# Nanobody substitutions against a Peptoniphilaceae HicB antitoxin

The nanobody covered a surface made of β-strands, neighbouring helices and acidic loops on its target, a type II toxin-antitoxin system HicB family antitoxin from Peptoniphilaceae. The strands offered aromatic side chains, alanines and accessible backbone, while the helices mixed methionine and leucine with acidic residues.

Target sequence: MAISQDVKAYPIYLKKIDGFYAVWNDSIPIATQGKTLEEALYMAKDAIELMAYDAFCNGEKIIDPDENVETEDDYDFKNFVVCDLYRYVRLDNENKVKKNCTIPESLAKAAENRGINFSKVLTYALEKEMEMV

Starting nanobody: QVQLQESGGGLVQAGGSLRLSCAASGTISRFDSTGWYRQAPGKERELVASINNHGRTLYADSVKGRFTISRDNAKNTVYLQMNSLKPEDTAVYYCAVMEVRPKKKKKFEIYWGQGTQVTVSS

A model of the two together, with the target as the first chain:
């Protein structure tokens, strides 16, 4: 079952420093760097996507972009990076846990007789409840 | 305030190894990034490697495969393992933290260490 994409453009600020670029966003509090502009943009995208993953894992809302956010810090460029907010959730496919639950016996038997994969059904139901699909 | 202290530099023969440490005296935010930079005489400072609090790393092409950056959160310390050292790796190595502090008017700051000398002899 594929998790829906939640793709948003986030503003970032860049400043050229000797031999690298510093990158930050005040409303999405990330700070990172890159040797080149391309690397700095990639690292900013990655930092925001990791922030989204961290928020997901902690049950927190992902901070939405604010196109009109300003910074009081000196910068050379304002840019936008396109972020896939569920990228790391989709990549996290090796971290599975067991959860014990109770369901009606007749339903369990009927499901078993039809060869239903309980884990797959439960995973999809949870994804739908969390509005990921 | 974050204060940074580099250590682990020194003189080593080509092909040798060194491990640099960058100890921070404050809490580094979970979204901040720590980098190692170097500056050889007469050259501009360049980014060598960086790591964020989620373990994402970046390396300069000249050190890929030879250097490894890592973080020990319990010790609030970032390491640079430098293997297969070459004379062109000779430089002063600096660590820096890129930080955004949400409760300040000037939120973005760069904190630099004082540097540690690495010299690679042939």
């Amino acid at each position: 079952m594929a998790i829906s994409q939640d793709v948003k453009a986030y503003p970032i600020y860049l400043k050229k420093i000797d031999g690298f670029y510093a990158v930050w966003n005040d409303s999405i509090p990330i700070a990172t760097q890159g040797k080149t502009l391309e690397e700095a943009l990639y690292m900013a995208k990655d930092a925001i996507e990791l922030m989204a993953y961290d928020a997901f894992c902690n049950g927190e809302k992902i901070i939405d972009p604010d196109e009109n956010v300003e910074t009081e810090d000196d910068y050379d460029f304002k840019n936008f990076v396109v972020c896939d907010l569920y990228r790391y959730v989709r990549l996290d496919n090796e971290n599975k846990v067991k959860k014990n639950c109770t369901i009606p016996e007749s339903l369990a038997k009927a499901a078993e007789n039809r060869g239903i994969n309980f884990s797959k059904v439960l995973t999809y139901a949870l994804e739908k409840e969390m509005e990921m699909v | 305030q974050v204060q940074l202290q580099e250590s682990g530099g020194g003189l080593v023969q080509a092909g040798g190894s060194l491990r640099l440490s960058c100890a921070a005296s404050g809490t580094i935010s979970r979204f901040d990034s720590t980098g190692w930079y170097r500056q050889a005489p007469g050259k501009e400072r360049e980014l060598v490697a960086s790591i964020n609090n989620h373990g994402r790393t970046l390396y300069a092409d000249s050190v890929k495969g030879r250097f490894t950056i890592s973080r020990d959160n319990a010790k609030n310390t970032v390491y640079l393992q430098m293997n297969s050292l070459k004379p062109e790796d000779t430089a002063v190595y600096y660590c820096a933290v890129m930080e955004v502090r949400p409760k300040k008017k000037k939120k973005f700051e760069i904190y630099w260490g004082q540097g540690t000398q690495v010299t690679v002899s042939s």

All structures, and all verdicts on binding, were computed rather than measured. Each candidate was made from the template, meaning the best design so far, and compared with it. Numbering is sequential along each chain and follows no antibody scheme.

## Tyrosine in place of Phe108

Tyrosine in place of Phe108, in CDR3, was predicted to be deleterious. The phenylalanine lay against target Ala22, Trp24, Ala31 and Asp73, and its backbone hydrogen-bonded to that aspartate. The candidate could not be placed reliably, so its contacts were unknown, though a hydroxyl may suit this largely nonpolar patch poorly. Phe108 stayed.

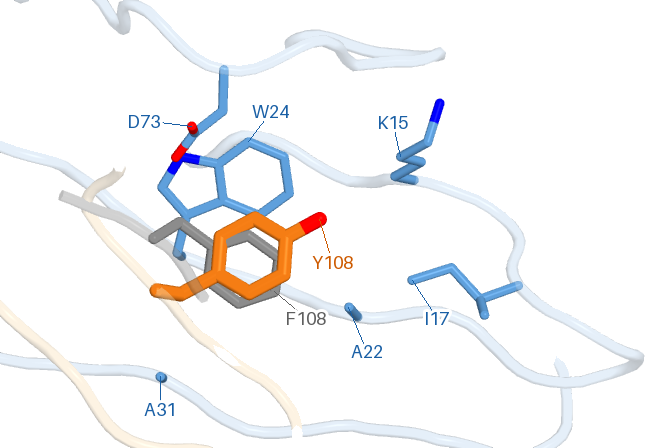
Tyrosine (new, orange) in place of Phe108 (old, gray), with target residues in blue, including Ala22, Trp24, Ala31 and Asp73. Each close-up shows one of several predicted models, with close polar atoms joined by dashes; only those that persist from model to model count as bonds in the text.

## Leucine in place of Met98

With leucine in place of Met98 in CDR3, the candidate ranked better. Methionine had touched Phe20, Ala22 and Gln33 on the target's strands. Leucine kept the latter two, and binder His54 gained a contact with target Asp54. A branched, less flexible side chain may fit against the strands at a lower entropic cost. Leu98 entered the template.

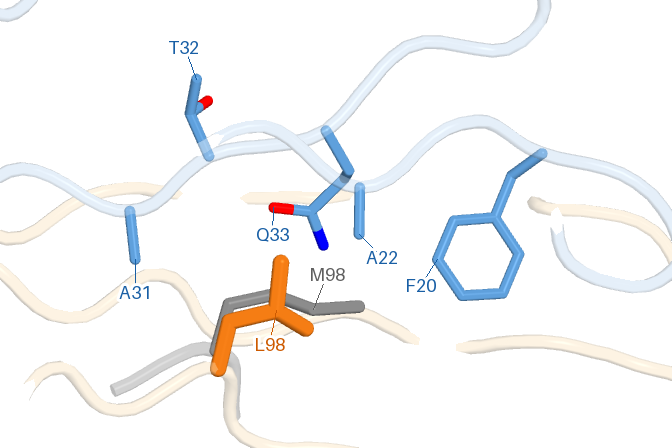
Leucine in place of Met98, beside target Phe20, Ala22 and Gln33.

## Phenylalanine, tryptophan and proline in place of Arg56, Leu58 and Phe108

This candidate combined phenylalanine in place of Arg56 and tryptophan in place of Leu58, both in CDR2, with proline in place of Phe108. It ranked far worse and was set aside.

In the template, Arg56 formed a salt bridge with target Asp46 and a hydrogen bond with target Tyr88, and both CDR2 residues touched target Met43. No dependable binding mode emerged for the candidate. Losing the charge at 56 and the aromatic ring at 108 could each have been costly, but their effects could not be separated from that of the tryptophan.

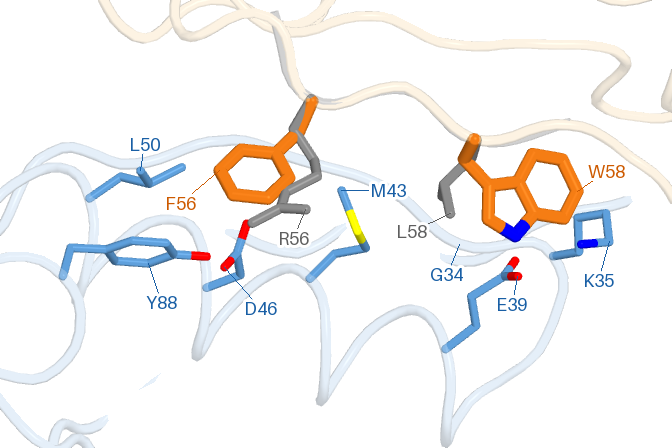
Phenylalanine in place of Arg56 and tryptophan in place of Leu58, overlaid on the template's pose near target Glu39, Met43, Asp46 and Tyr88.

## Phenylalanine in place of His54

Phenylalanine in place of His54, in CDR2, outperformed the template in silico. Histidine had touched target Leu50 and Asp54, hydrogen-bonding to the latter. Phenylalanine gave up that bond and settled against target Leu50 and Met51, suggesting that this helical patch rewarded a nonpolar ring. Elsewhere, binder Glu44 reached target Asp18, and binder Arg45 and Lys105 gained backbone hydrogen bonds with target Gly19 and Glu72, respectively. Phe54 was carried forward.

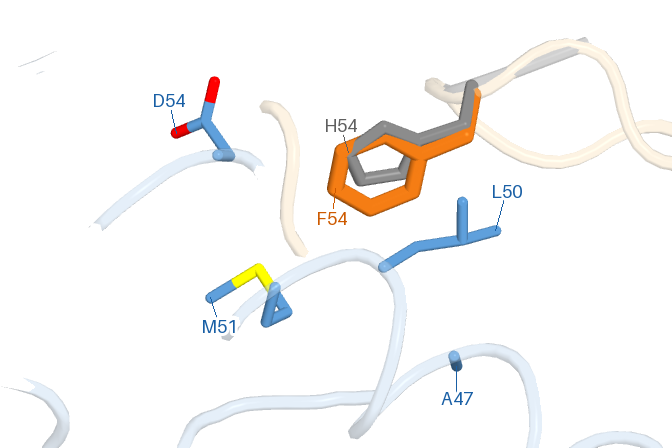
Phenylalanine in place of His54, with target Leu50, Met51 and Asp54.

## Tyrosine, tryptophan and valine in place of Phe31, Phe54 and Phe108

Together, tyrosine in place of Phe31 in CDR1, tryptophan in place of Phe54 and valine in place of Phe108 were predicted to be severely damaging.

Binder Tyr31 still touched target Pro29 and Met51 but lacked the template's backbone hydrogen bond with target Ala31. Trp54 added contacts with target Ala47 and Asp54, including a hydrogen bond to the aspartate. The smaller Val108 retained target Trp24 and Asp73 while losing Ala22 and Ala31, and framework contacts with target Asp18 and Gly19 also disappeared. Poorer coverage of the strands may have outweighed the added helix contacts, although no single substitution could be blamed. None was kept.

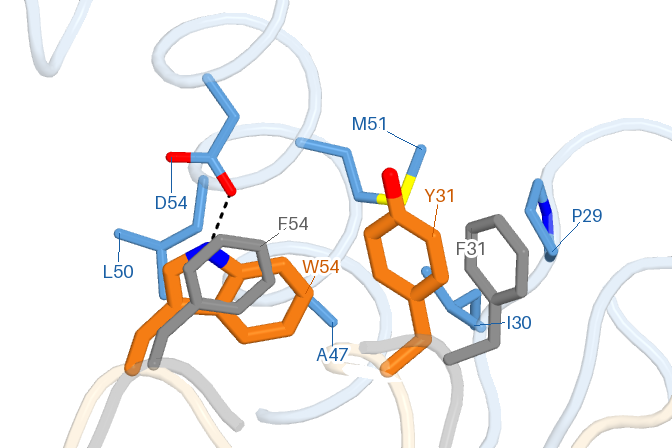
Tryptophan in place of Phe54 and tyrosine in place of Phe31, near target Pro29, Leu50, Met51 and Asp54.

## Alanine in place of Arg56

The nanobody with alanine in place of Arg56 was predicted to bind far worse. Arginine had paired with target Asp46, lain against target Leu50 and hydrogen-bonded to target Tyr88. The candidate's position on the target was uncertain, but a methyl group offers neither the charge nor the reach for those interactions, which probably explained the loss. Arg56 remained.

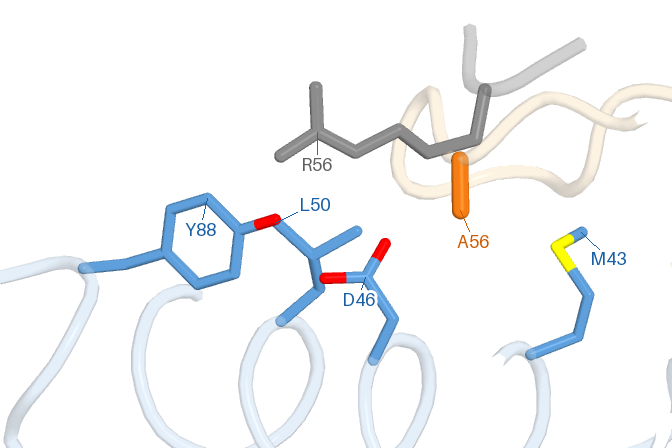
Alanine in place of Arg56, with target Met43, Asp46, Leu50 and Tyr88.

## Phenylalanine in place of Leu58

Phenylalanine in place of Leu58 underperformed in silico. Both side chains touched target Glu39 and Met43, so the ring found no new partner. Meanwhile, binder Tyr59 lost its backbone hydrogen bond to target Lys35, and binder Glu44 and Val100 lost contact with target Asp18 and Ile30, respectively. The ring may have shifted the interface without adding a compensating interaction. The template kept leucine.

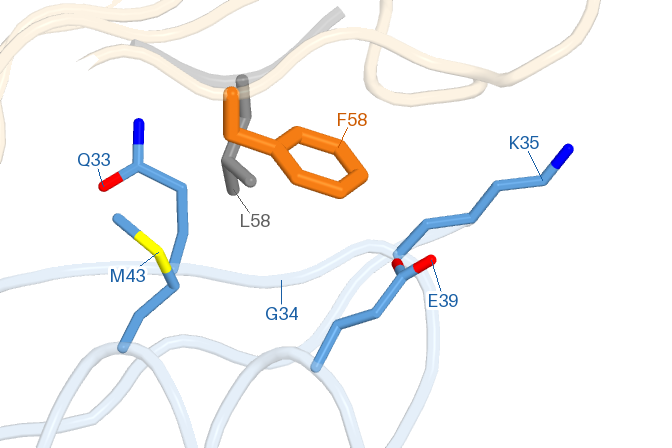
Phenylalanine in place of Leu58, near target Lys35, Glu39 and Met43.

## Glycine, serine and threonine in place of Phe31, Asp32 and Ser33

CDR1 received glycine in place of Phe31, serine in place of Asp32 and threonine in place of Ser33, and the candidate ranked far better.

Gly31 gave up the ring's contacts with target Pro29 and Met51 but preserved the backbone hydrogen bond with target Ala31, and binder Arg30 now reached target Met51. Position 32 only grazed target Ala31, before and after. Whereas Ser33 had hydrogen-bonded to target Gln33, Thr33 bonded to the backbone of target Ala31 and to target Thr32, against which it also packed. In CDR3, Lys106 gained contact with target Glu72, Lys105 lost its bond to that residue, and Lys107 lost a salt bridge with target Asp26.

A closer fit of CDR1 along the strand was a plausible cause, though the credit belonged to the set. All three substitutions joined the template.

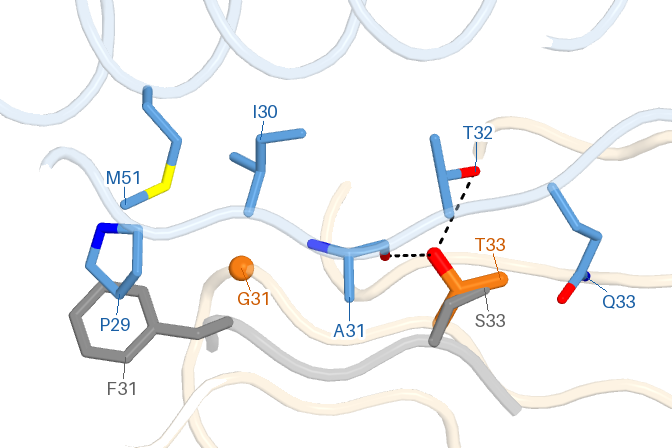
Glycine in place of Phe31 and threonine in place of Ser33, with target Pro29, Ala31, Thr32, Gln33 and Met51.

## Methionine, lysine and tyrosine in place of Phe54, Leu58 and Phe108

A candidate carrying methionine in place of Phe54, lysine in place of Leu58 and tyrosine in place of Phe108 was predicted to bind far worse and was dropped. Met54 and Lys58 kept their predecessors' partners. Tyr108 lost contact with target Ala31, binder Thr33 lost its hydrogen bond to target Thr32, and binder Glu44 left target Asp18. Tyrosine at 108 had already ranked worse alone, so it probably contributed, but the share of the other two was unknown.

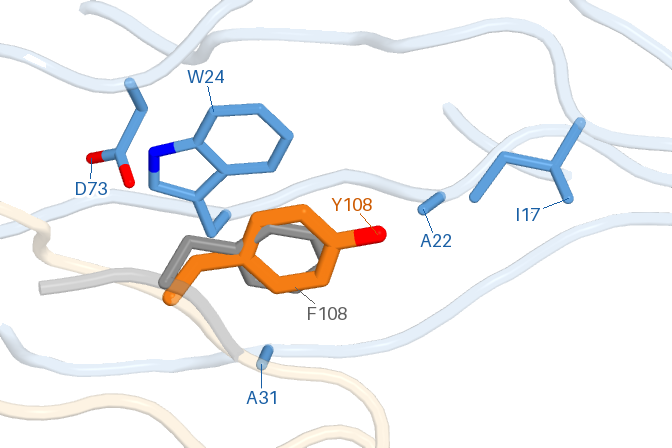
Tyrosine in place of Phe108, among target Ala22, Trp24, Ala31 and Asp73.

## Valine in place of Arg101

Valine in place of Arg101, in CDR3, was predicted to be neutral. Neither residue made lasting contact with the target, which likely explained why removing a charge mattered so little here. The template was unchanged.

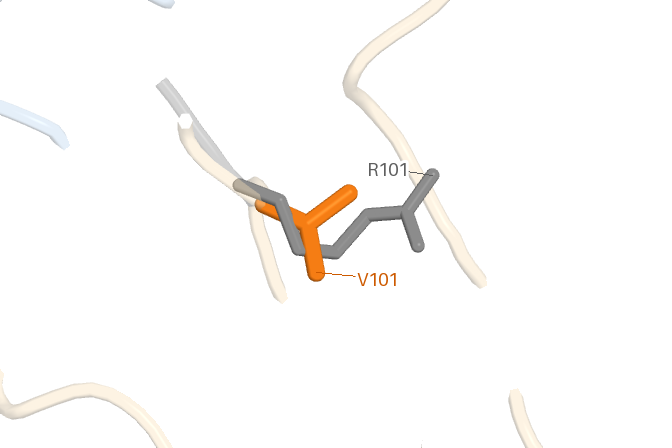
Valine in place of Arg101, with no target residue near enough to be drawn.

## Isoleucine in place of Gly31

Isoleucine in place of Gly31 ranked worse. It added nonpolar contacts with target Pro29, Ile30 and Met51, but the backbone hydrogen bond with target Ala31 was lost. Binder Arg45 also lost its salt bridge with target Asp18 and its backbone bond with target Gly19. Backbone pairing seemed to matter more here than side-chain packing. Since phenylalanine had been able to make the same bond, isoleucine's β-branched shape may have been the obstacle. Gly31 was retained.

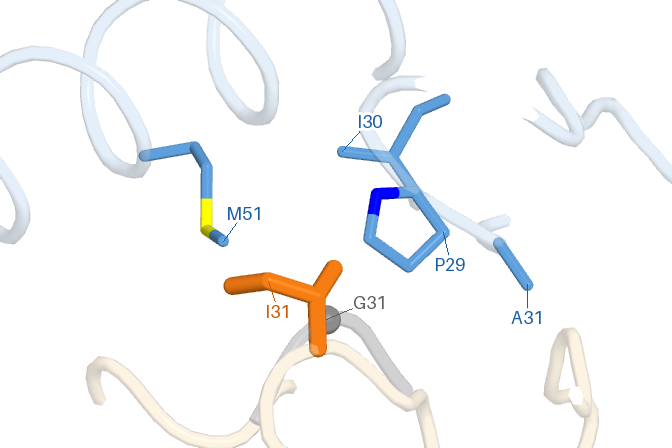
Isoleucine in place of Gly31, beside target Pro29, Ile30, Ala31 and Met51.

## Arginine in place of Lys107

In CDR3, arginine in place of Lys107 was predicted to be tolerated, with no clear gain. Both cationic residues touched target Asp26 and bonded through their backbone to target Asp73. Arginine added a hydrogen bond to the backbone of target Asp26, perhaps worth little in competition with water. Lysine stayed.

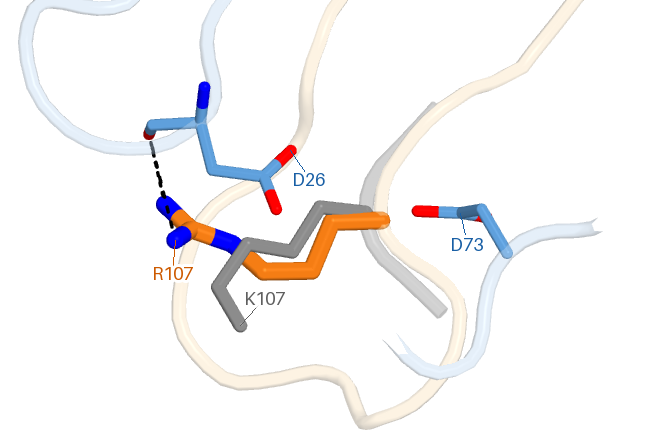
Arginine in place of Lys107, with target Asp26 and Asp73.

## Tyrosine in place of Leu58

The candidate with tyrosine in place of Leu58 ranked about level with the template. Tyrosine hydrogen-bonded to target Glu39 but no longer touched target Met43. Backbone bonds to target Gly19 and Lys35 were lost, as was binder Arg30's contact with target Met51. The new bond may have offset the cost of a ring, something phenylalanine could not do in the earlier template. The substitution was not adopted.

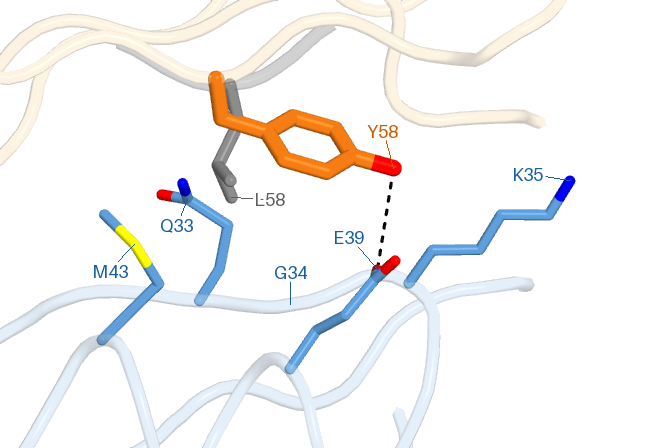
Tyrosine in place of Leu58, near target Lys35, Glu39 and Met43.

## Tryptophan in place of Tyr59

Tryptophan in place of Tyr59, in CDR2, made no clear difference in silico. Both residues bonded to target Lys35 through the binder's backbone, so the type of ring appeared unimportant. Tyr59 remained.

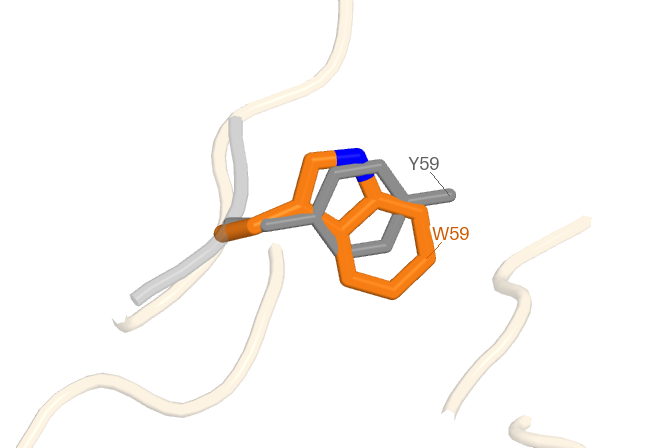
Tryptophan in place of Tyr59, with no target residue close enough to show.

## Arginine in place of Pro102

Arginine in place of Pro102, in CDR3, was predicted to be neutral and was not carried forward. Either residue rested against target Pro29, and the added charge found no acidic partner.

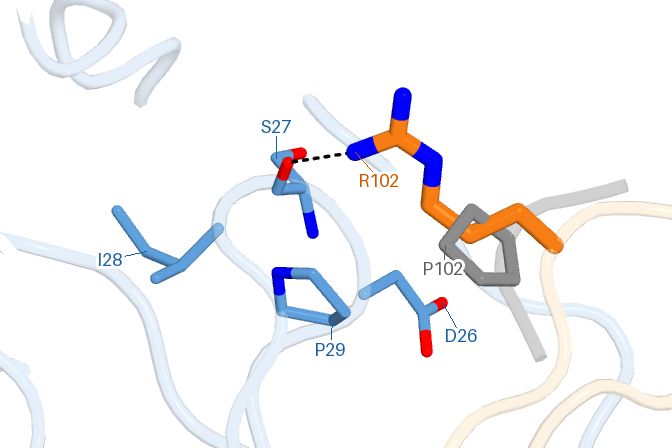
Arginine in place of Pro102, beside target Asp26, Ser27, Ile28 and Pro29.

## The final design and what the target favored

The best design was the template that emerged from the triple CDR1 substitution. It differed from the starting nanobody by Gly31, Ser32, Thr33, Phe54 and Leu98, ranked far better than it, and had a confidently predicted interface.

Final nanobody: QVQLQESGGGLVQAGGSLRLSCAASGTISRGSTTGWYRQAPGKERELVASINNFGRTLYADSVKGRFTISRDNAKNTVYLQMNSLKPEDTAVYYCAVLEVRPKKKKKFEIYWGQGTQVTVSS

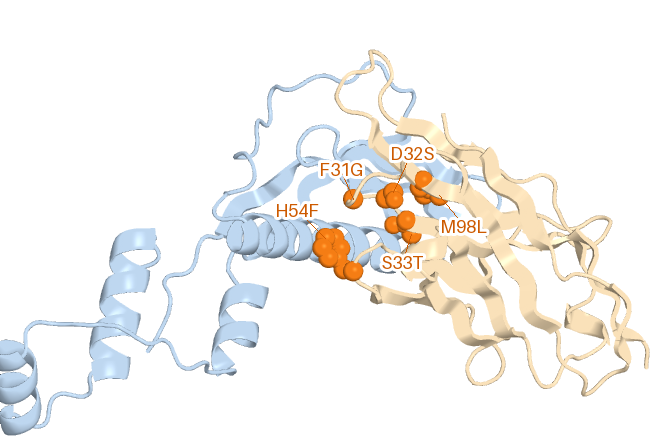
The whole final complex, with the target pale blue, the binder pale orange and the side chains that differ from the start as orange spheres.

On the target's helices, the predictions favored arginine at binder position 56, reaching target Asp46 and Tyr88, and a nonpolar phenylalanine at 54 over target Leu50 and Met51. Leucine suited position 58, with tyrosine a comparable alternative. On the strands, they favored leucine at 98 and phenylalanine at 108, the latter covering target Ala22, Trp24 and Ala31. In CDR1, they favored Gly31, Ser32 and Thr33 as a group of small residues, with hydrogen bonds to target Ala31 and Thr32. Binder positions 59, 101, 102 and 107 accepted the substitutions tried without benefit.

The predictions argued against shortening Arg56 to alanine and against tyrosine at 108, phenylalanine at 58 or isoleucine at 31. Every candidate that replaced Phe108 ranked worse, and added bulk brought no gain where it came with the loss of backbone hydrogen bonds to the target.